Client: The target is an SCP domain-containing protein from unclassified Moorena, possibly just one domain of it.

Target sequence: MANNSAQSWANHLASNGIFKHSNTNNVGENLFVSYTTASSVDTATLANQAVTNWYEEVSDYDYANPGFSGKTGHFTQVVWKNSTQLGCGAAQGVKTIQGRQYNAFYVVCQYGPAGNVLGQFPNNVMKP

Starting nanobody, numbered sequentially along the chain: DVQLVESGGGLVHPGGSLRLSCAASGRTSSIRIMGWFRQAPGKDREFVAAISRLGRITYYADSVQGRFTISRDNDKNSVYLQMNSLKPEDTAVYYCAATYSPYDSEVPPAYDYWGRGTQVTVSS

Co-folded model of the target and the binder:
Amino acid sequence: MANNSAQSWANHLASNGIFKHSNTNNVGENLFVSYTTASSVDTATLANQAVTNWYEEVSDYDYANPGFSGKTGHFTQVVWKNSTQLGCGAAQGVKTIQGRQYNAFYVVCQYGPAGNVLGQFPNNVMKP
Amino acid sequence: DVQLVESGGGLVHPGGSLRLSCAASGRTSSIRIMGWFRQAPGKDREFVAAISRLGRITYYADSVQGRFTISRDNDKNSVYLQMNSLKPEDTAVYYCAATYSPYDSEVPPAYDYWGRGTQVTVSS
Repeated sequence: MANNSAQSWANHLASNGIFKHSNTNNVGENLFVSYTTASSVDTATLANQAVTNWYEEVSDYDYANPGFSGKTGHFTQVVWKNSTQLGCGAAQGVKTIQGRQYNAFYVVCQYGPAGNVLGQFPNNVMKP
Repeated sequence: DVQLVESGGGLVHPGGSLRLSCAASGRTSSIRIMGWFRQAPGKDREFVAAISRLGRITYYADSVQGRFTISRDNDKNSVYLQMNSLKPEDTAVYYCAATYSPYDSEVPPAYDYWGRGTQVTVSS
């Protein structure tokens, strides 16, 4: 897993105006997109938006009943203890939503080894 | 469901300040982003500012950056918009909005709940 893989996927999402997982073998993957009329978003701001939005899913996570949920899957990947490698990429595209054009800023992060493995949540997603 | 009630609108001279409040009630625990939009007569509703549920990320339209500050008080389920250095072009109805989606903070169709709005008028 390397920044080149995540960056290549971010470029693909932006070029095609799509938002879907890469299905890259043996990695966990978090995706983020921000639509804005702003002409630019600096990379540090965009990265912070992505990670913070993924992490804030912690509000829905039930530590007393650990497991996977679509509502918390980004958070659990972010904090997954055994995911020790991280590669991220970002790219800009354009998207029309209900007749209005927005700049679309994509972030892709890939984690190795993949998180969100059933049966492993208690050991990998710890209370703060 | 969620109900949003804005307050604090009014008439103010150019260069002045105003603070809007939005109180949320109902099933507020699943809201991921709250924000402010505005609509001037004859214009589309436009994004002003938004804040994440935990308050760690704020978003601003270019036209208000540096003049407006969004904040929240989770104990009161309230979001605030401090508007400084007001200009006649800030005149609009200001709407509070809330969404379960973490991704589309500036996109009006992504917002699930809307307040009724509060009028802000900046005039000599």

Consultant: All structures and outcomes here are computed predictions, with no laboratory measurement behind them.

Client: The first mutant is Ser52Thr in CDR2, where the serine hydrogen-bonds to target Glu56. What happens?

Consultant: Predicted binding is weaker, and the nanobody cannot be placed reliably. Threonine keeps the hydroxyl, so its extra methyl may be awkward in these surroundings, but that is a guess. The starting design remains the reference.

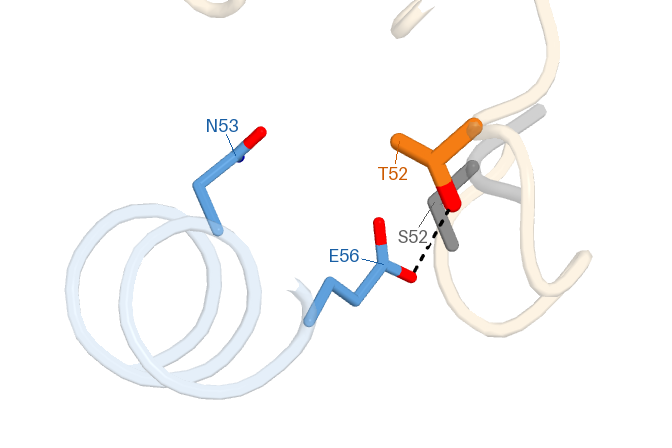
Ser52Thr near target Asn53 and Glu56, with the old side chain gray, the new one orange and target residues blue. The close-ups each come from a single predicted structure, whose polar contacts are dashed; only those that persist from model to model count as bonds in the text.

Client: What about Tyr103Ile in CDR3? The tyrosine rests against target Phe32 and hydrogen-bonds to His74.

Consultant: Computed binding goes down, with no dependable pose to inspect. Isoleucine has neither a ring nor a hydroxyl and probably cannot reproduce those interactions.

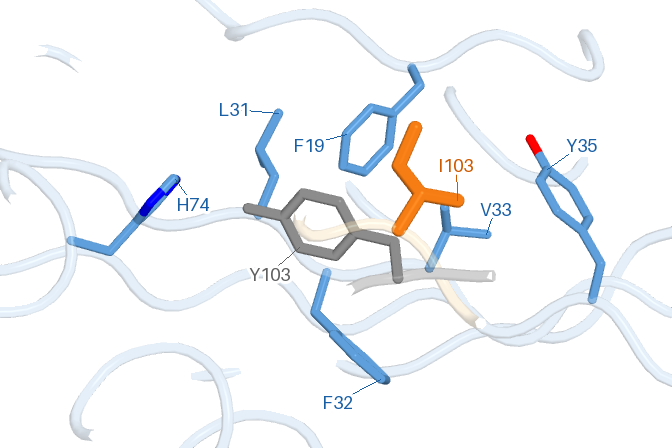
Tyr103Ile with target Phe19, Phe32 and His74.

Client: In CDR2, Arg53 hydrogen-bonds to target Glu56 through its backbone, touches and hydrogen-bonds to Ser59, and forms a salt bridge with Asp60. How does Arg53Lys do?

Consultant: Predicted binding is stronger, and this mutant becomes the reference. Lysine keeps the hydrogen bonds and the salt bridge, with less packing against Ser59. Its positive charge suits this acidic stretch, though the contacts do not explain its advantage over arginine.

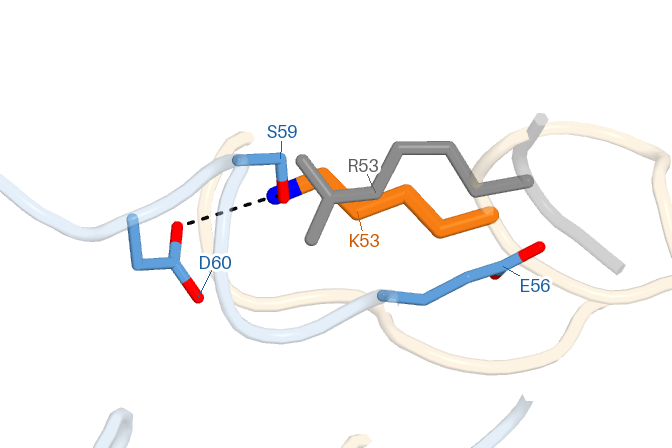
Arg53Lys with target Glu56, Ser59 and Asp60.

Client: And Pro102Tyr, at a CDR3 proline that lies against target Asn53?

Consultant: Computed binding is about the same, so the reference stands. The tyrosine touches and hydrogen-bonds to target Glu57 and His74. Meanwhile binder Tyr103 trades target Phe32 for Tyr35, binder Asp104 meets Ser34, and binder Lys53 loses its bond to Ser59. Gains and losses may simply cancel.

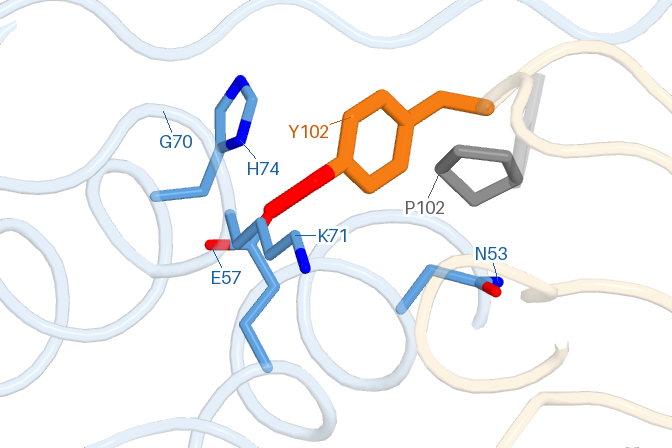
Pro102Tyr with target Asn53, Glu57 and His74.

Client: Suppose Ile57Thr, Tyr103Met and Asp104Trp come together. On the target, Ile57 touches Gln49 and Thr52, Tyr103 contacts Phe19, Phe32 and His74, and Asp104 leans on Tyr35.

Consultant: Predicted binding is essentially unchanged, and none is kept. Thr57 hydrogen-bonds to target Asn48 and Thr52, and Met103 lies against Val33 and Tyr35. Trp104 covers target Phe32 and Gln49, while its backbone bonds to the strand from Val33 to Tyr35. That pairing might offset losing the tyrosine ring, but the individual effects cannot be separated.

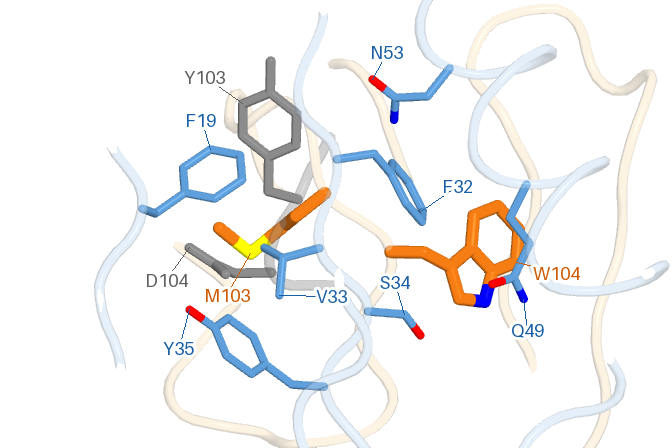
Tyr103Met and Asp104Trp with target Phe32, Val33, Tyr35 and Gln49.

Client: How about Lys53Ser, Tyr103Lys and Val107Ile? Lys53 holds target Glu56, Ser59 and Asp60, Tyr103 meets Phe19, Phe32 and His74, and Val107 in CDR3 nestles against target Tyr35, Ile97 and Tyr102.

Consultant: Computed binding goes down sharply, and no trustworthy pose emerges. Serine cannot make the salt bridge, lysine brings charge to an aromatic patch, and isoleucine adds bulk. Any of these could contribute.

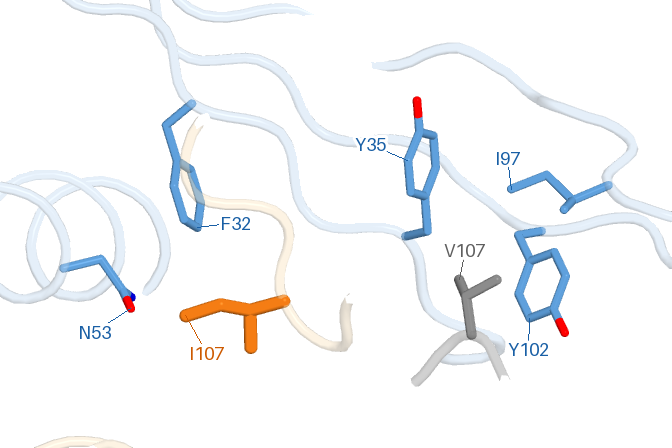
Val107Ile laid onto the reference pose, with target Tyr35, Ile97 and Tyr102.

Client: Ser29 in CDR1 has no consistent contact with the target. What does Ser29Gly do?

Consultant: It leaves predicted binding about level and is not carried forward. The glycine only grazes target Asp60, and binder Glu106 loses its packing with Thr36. The position seems too peripheral to matter much.

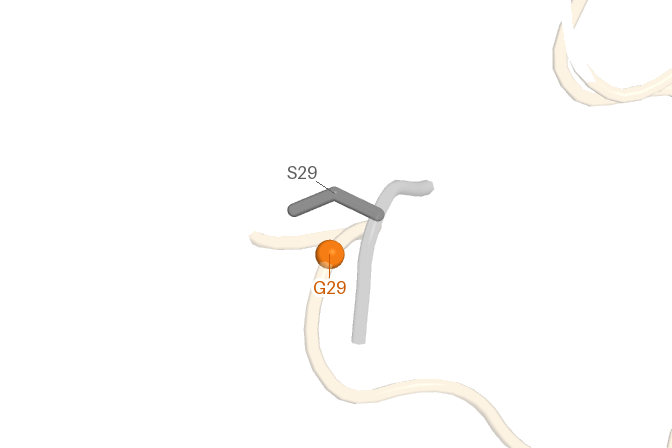
Ser29Gly, with no target residue close enough to be drawn.

Client: What comes of Pro102Ile, again replacing the proline beside target Asn53?

Consultant: Computed binding goes up, making this the reference, with Lys53 and Ile102. Isoleucine keeps the contact with target Asn53 and also reaches Trp54. A moderately sized hydrophobic side chain may fill this spot without the reshuffling of neighbors that tyrosine brings.

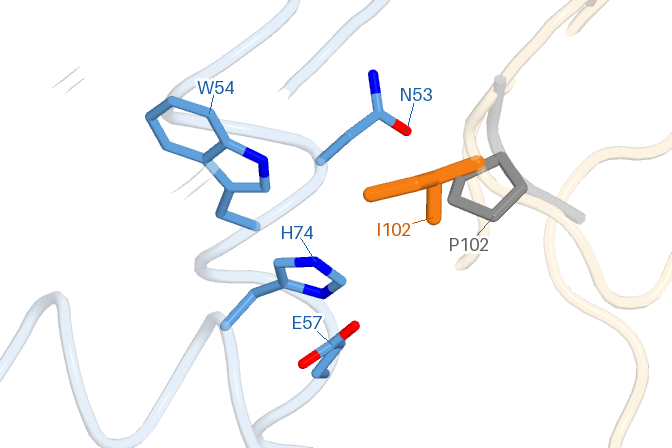
Pro102Ile with target Asn53, Trp54, Glu57 and His74.

Client: Leu54 in CDR2 lies against target Glu56 and hydrogen-bonds to it through the backbone. What about Leu54Asn?

Consultant: Predicted binding is much weaker, and the placement becomes uncertain. Asparagine is similar in size but polar, so leucine's nonpolar cover over the glutamate's carbon chain is probably what goes missing.

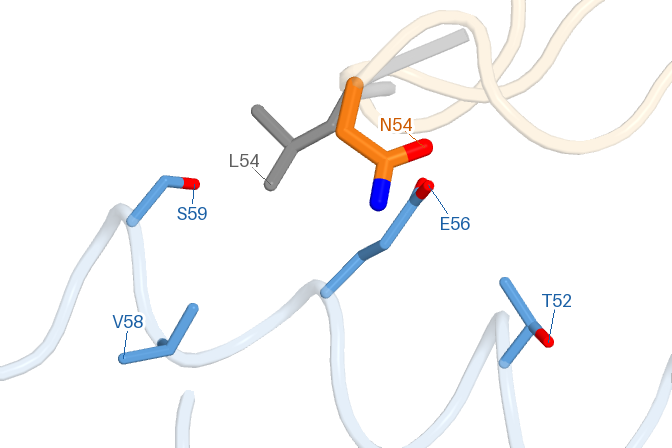
Leu54Asn laid onto the reference pose, with target Glu56, Val58 and Ser59.

Client: And Ile57Tyr? This CDR2 isoleucine sits on the target helix at Asn48, Gln49 and Thr52.

Consultant: There is a large drop in computed binding, with no reliable arrangement of the complex. The ring may be too bulky for this spot, whereas the small threonine is accommodated, at least alongside other mutations.

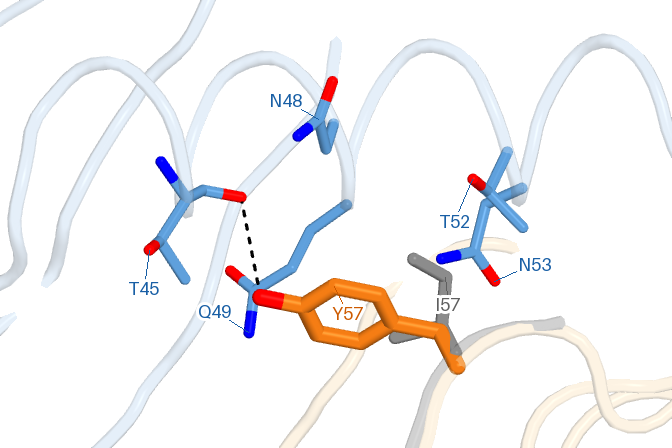
Ile57Tyr with target Asn48, Gln49 and Thr52.

Client: How does Leu54Arg fare, given the leucine's packing and backbone bond with target Glu56?

Consultant: Predicted binding is far weaker, again without a credible pose. A positive charge beside a glutamate looks attractive on paper, but this position seems to need compact nonpolar packing more than charge pairing.

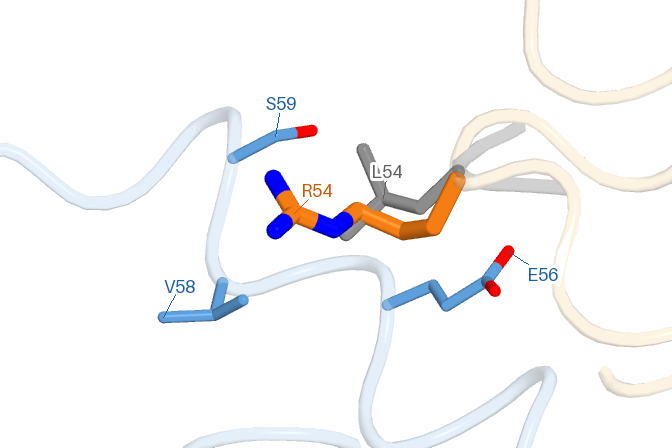
Leu54Arg laid onto the reference pose, with target Glu56, Val58 and Ser59.

Client: Tyr103 now touches target Phe19, Phe32 and Val33 and hydrogen-bonds to His74. What happens with Tyr103Trp?

Consultant: Computed binding goes down. Tryptophan lies against target Val33 and Tyr35, giving up the phenylalanines and the histidine. Binder Arg32 also loses a salt bridge to target Asp60, and binder Ile102 leaves Asn53. The larger ring probably does not fit where tyrosine does, so being aromatic is not enough.

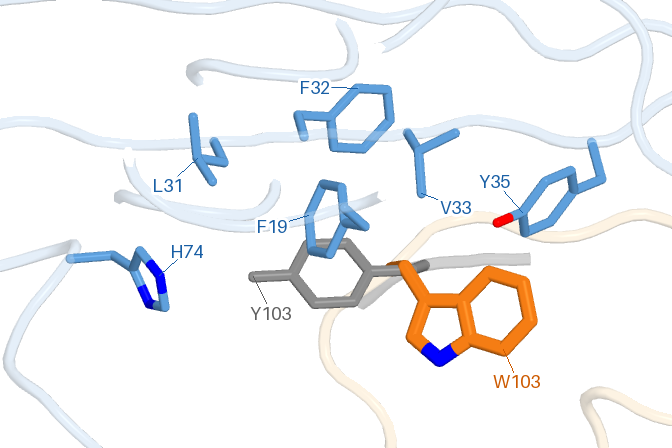
Tyr103Trp with target Phe19, Phe32, Val33, Tyr35 and His74.

Client: Consider Ser52Thr, Asp104Leu and Pro109Ser together. Ser52 hydrogen-bonds to target Glu56, while in CDR3 Asp104 touches target Tyr35 and Pro109 touches Gln98.

Consultant: Predicted binding is stronger, and all three join the reference. Binder Thr52 keeps the Glu56 bond, and Ser109 only brushes target Ile97 and Gln98. Leu104 settles against target Phe32 and Gln49 and pairs backbone to backbone with Tyr35. Binder Arg32 leaves target Lys71 and engages Glu56, Glu57 and Ser59, while binder Tyr59 lets go of Gln49 and Asn53.

Replacing a charge with a hydrophobic group beside target Phe32 is a plausible explanation, but no mutant isolates it. Since Ser52Thr alone lowers computed binding in the starting design, it either depends on its surroundings or is outweighed here.

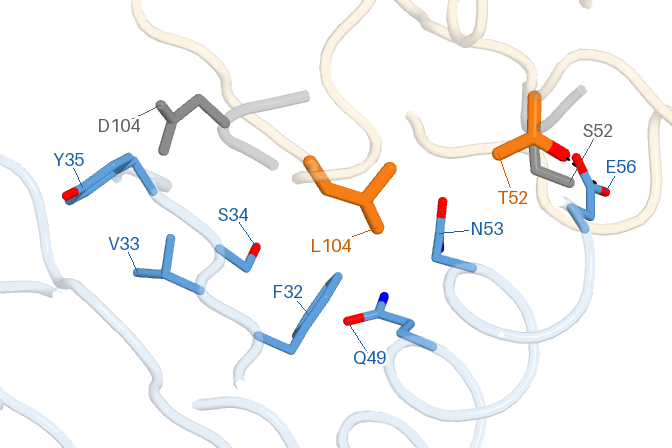
Asp104Leu and Ser52Thr with target Phe32, Tyr35, Gln49 and Glu56.

Client: What about Leu54Val? The leucine still has its packing and backbone bond with target Glu56.

Consultant: This time predicted binding is weaker. Valine keeps both interactions, but binder Arg56 loses its own backbone bond to that glutamate. Staying nonpolar seems to preserve the pose, unlike asparagine or arginine, while the shorter, branched side chain may seat the loop less well.

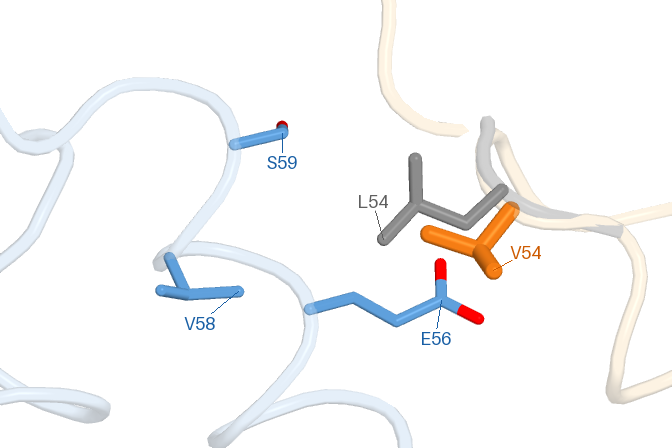
Leu54Val with target Glu56, Val58 and Ser59.

Client: And Tyr103Val, with the tyrosine resting on target Phe19, Phe32 and Val33?

Consultant: Computed binding goes down steeply. Valine touches target Val33 and Tyr35 but neither phenylalanine. Binder Ile57 and Ile102 pick up contacts with target Asn53, while binder Arg32 loses its hydrogen bonds to Glu56 and Ser59. Like isoleucine, valine is probably too short to stand in for the ring.

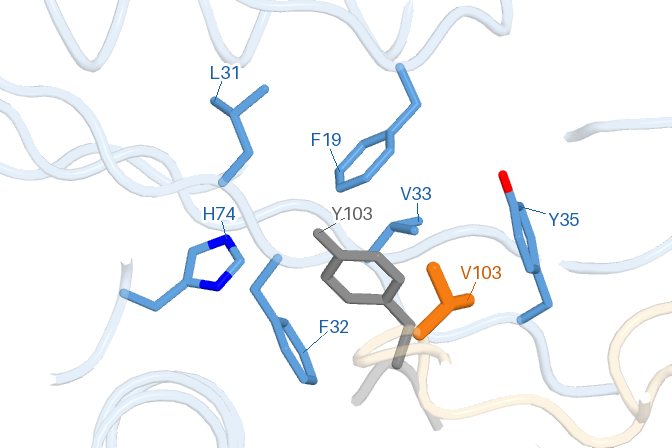
Tyr103Val with target Phe19, Phe32, Val33 and Tyr35.

Client: Gly55 in CDR2 makes only glancing contact with target Glu56. What does Gly55Pro do?

Consultant: Predicted binding is much weaker, and no pose can be trusted. Proline restricts the backbone and removes an amide hydrogen, which likely distorts the turn that presents neighboring backbone groups to target Glu56.

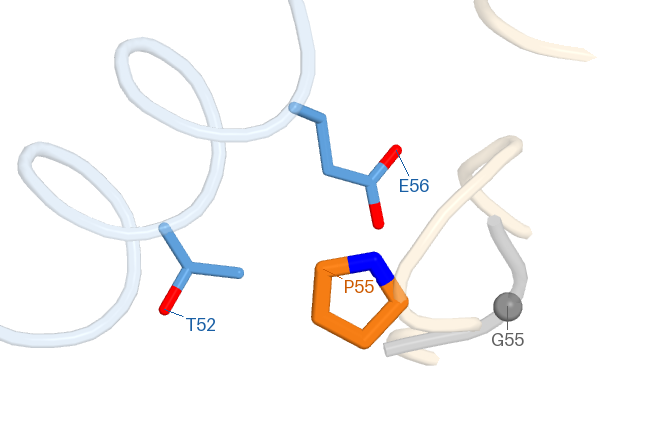
Gly55Pro laid onto the reference pose, with target Thr52 and Glu56.

Client: Ile102 now rests against target His74. How does Ile102Pro, restoring the original residue, turn out?

Consultant: Computed binding goes down a long way. Proline scarcely reaches target Asn53, and binder Arg32 loses contacts with Glu56, Glu57 and Ser59. A new hydrogen bond from binder Ser109 to target Gln98 does not make up for it. This agrees with the earlier gain from isoleucine, which may both fill the space and help position Arg32.

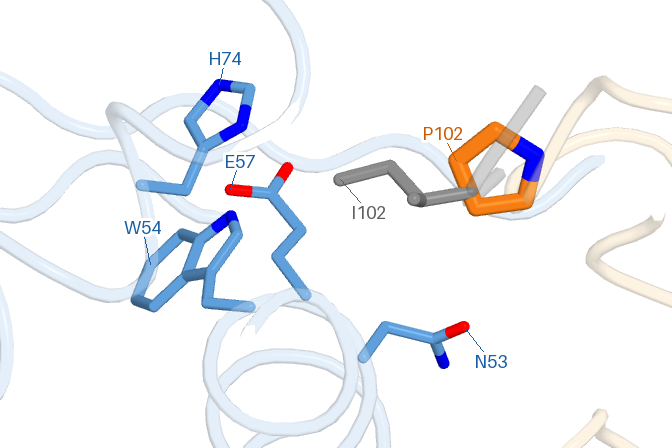
Ile102Pro with target Asn53, Trp54, Glu57 and His74.

Client: Which design comes out best overall?

Consultant: The one carrying Ser52Thr, Arg53Lys, Pro102Ile, Asp104Leu and Pro109Ser. Its predicted binding is far stronger than the starting design's, and its interface is modelled with confidence.

Final sequence: DVQLVESGGGLVHPGGSLRLSCAASGRTSSIRIMGWFRQAPGKDREFVAAITKLGRITYYADSVQGRFTISRDNDKNSVYLQMNSLKPEDTAVYYCAATYSIYLSEVPSAYDYWGRGTQVTVSS

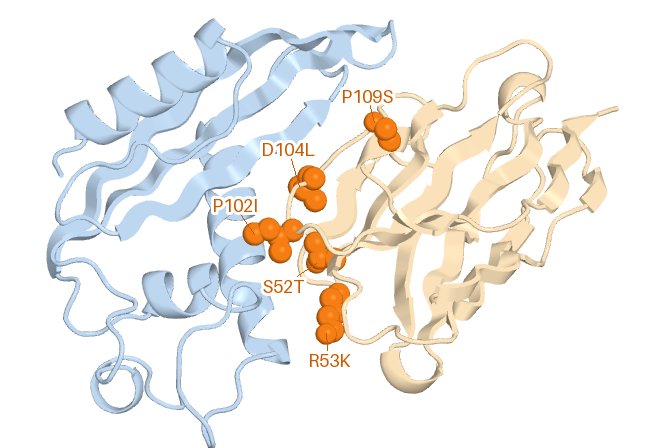
The whole final complex, with the target pale blue, the binder pale orange and side chains that differ from the start as orange spheres.

Client: So what does this target want from a binder?

Consultant: The predictions favor a grip on two neighboring surfaces. One is the acidic helical stretch around target Glu56, Ser59 and Asp60. There, binder Arg32 and Lys53 supply positive charges, position 52 offers a hydroxyl, and the CDR2 backbone hydrogen-bonds to Glu56. Leucine is preferred at binder position 54, glycine at 55 and a compact side chain such as isoleucine at 57.

The other is the target strand from Phe32 to Tyr35 and its aromatic surroundings, which CDR3 covers. The predictions favor isoleucine at binder position 102 and tyrosine at 103. Leucine at 104 fits well, though its support comes only from a combined mutant. Binder residues 104 and 106 pair their backbones with target Tyr35, and Val107 fits against target Tyr35, Ile97 and Tyr102.

They disfavor polar, charged or shorter side chains at binder position 54, proline at 55 or 102, a bulky ring at 57, and replacing Tyr103 with valine, isoleucine or tryptophan.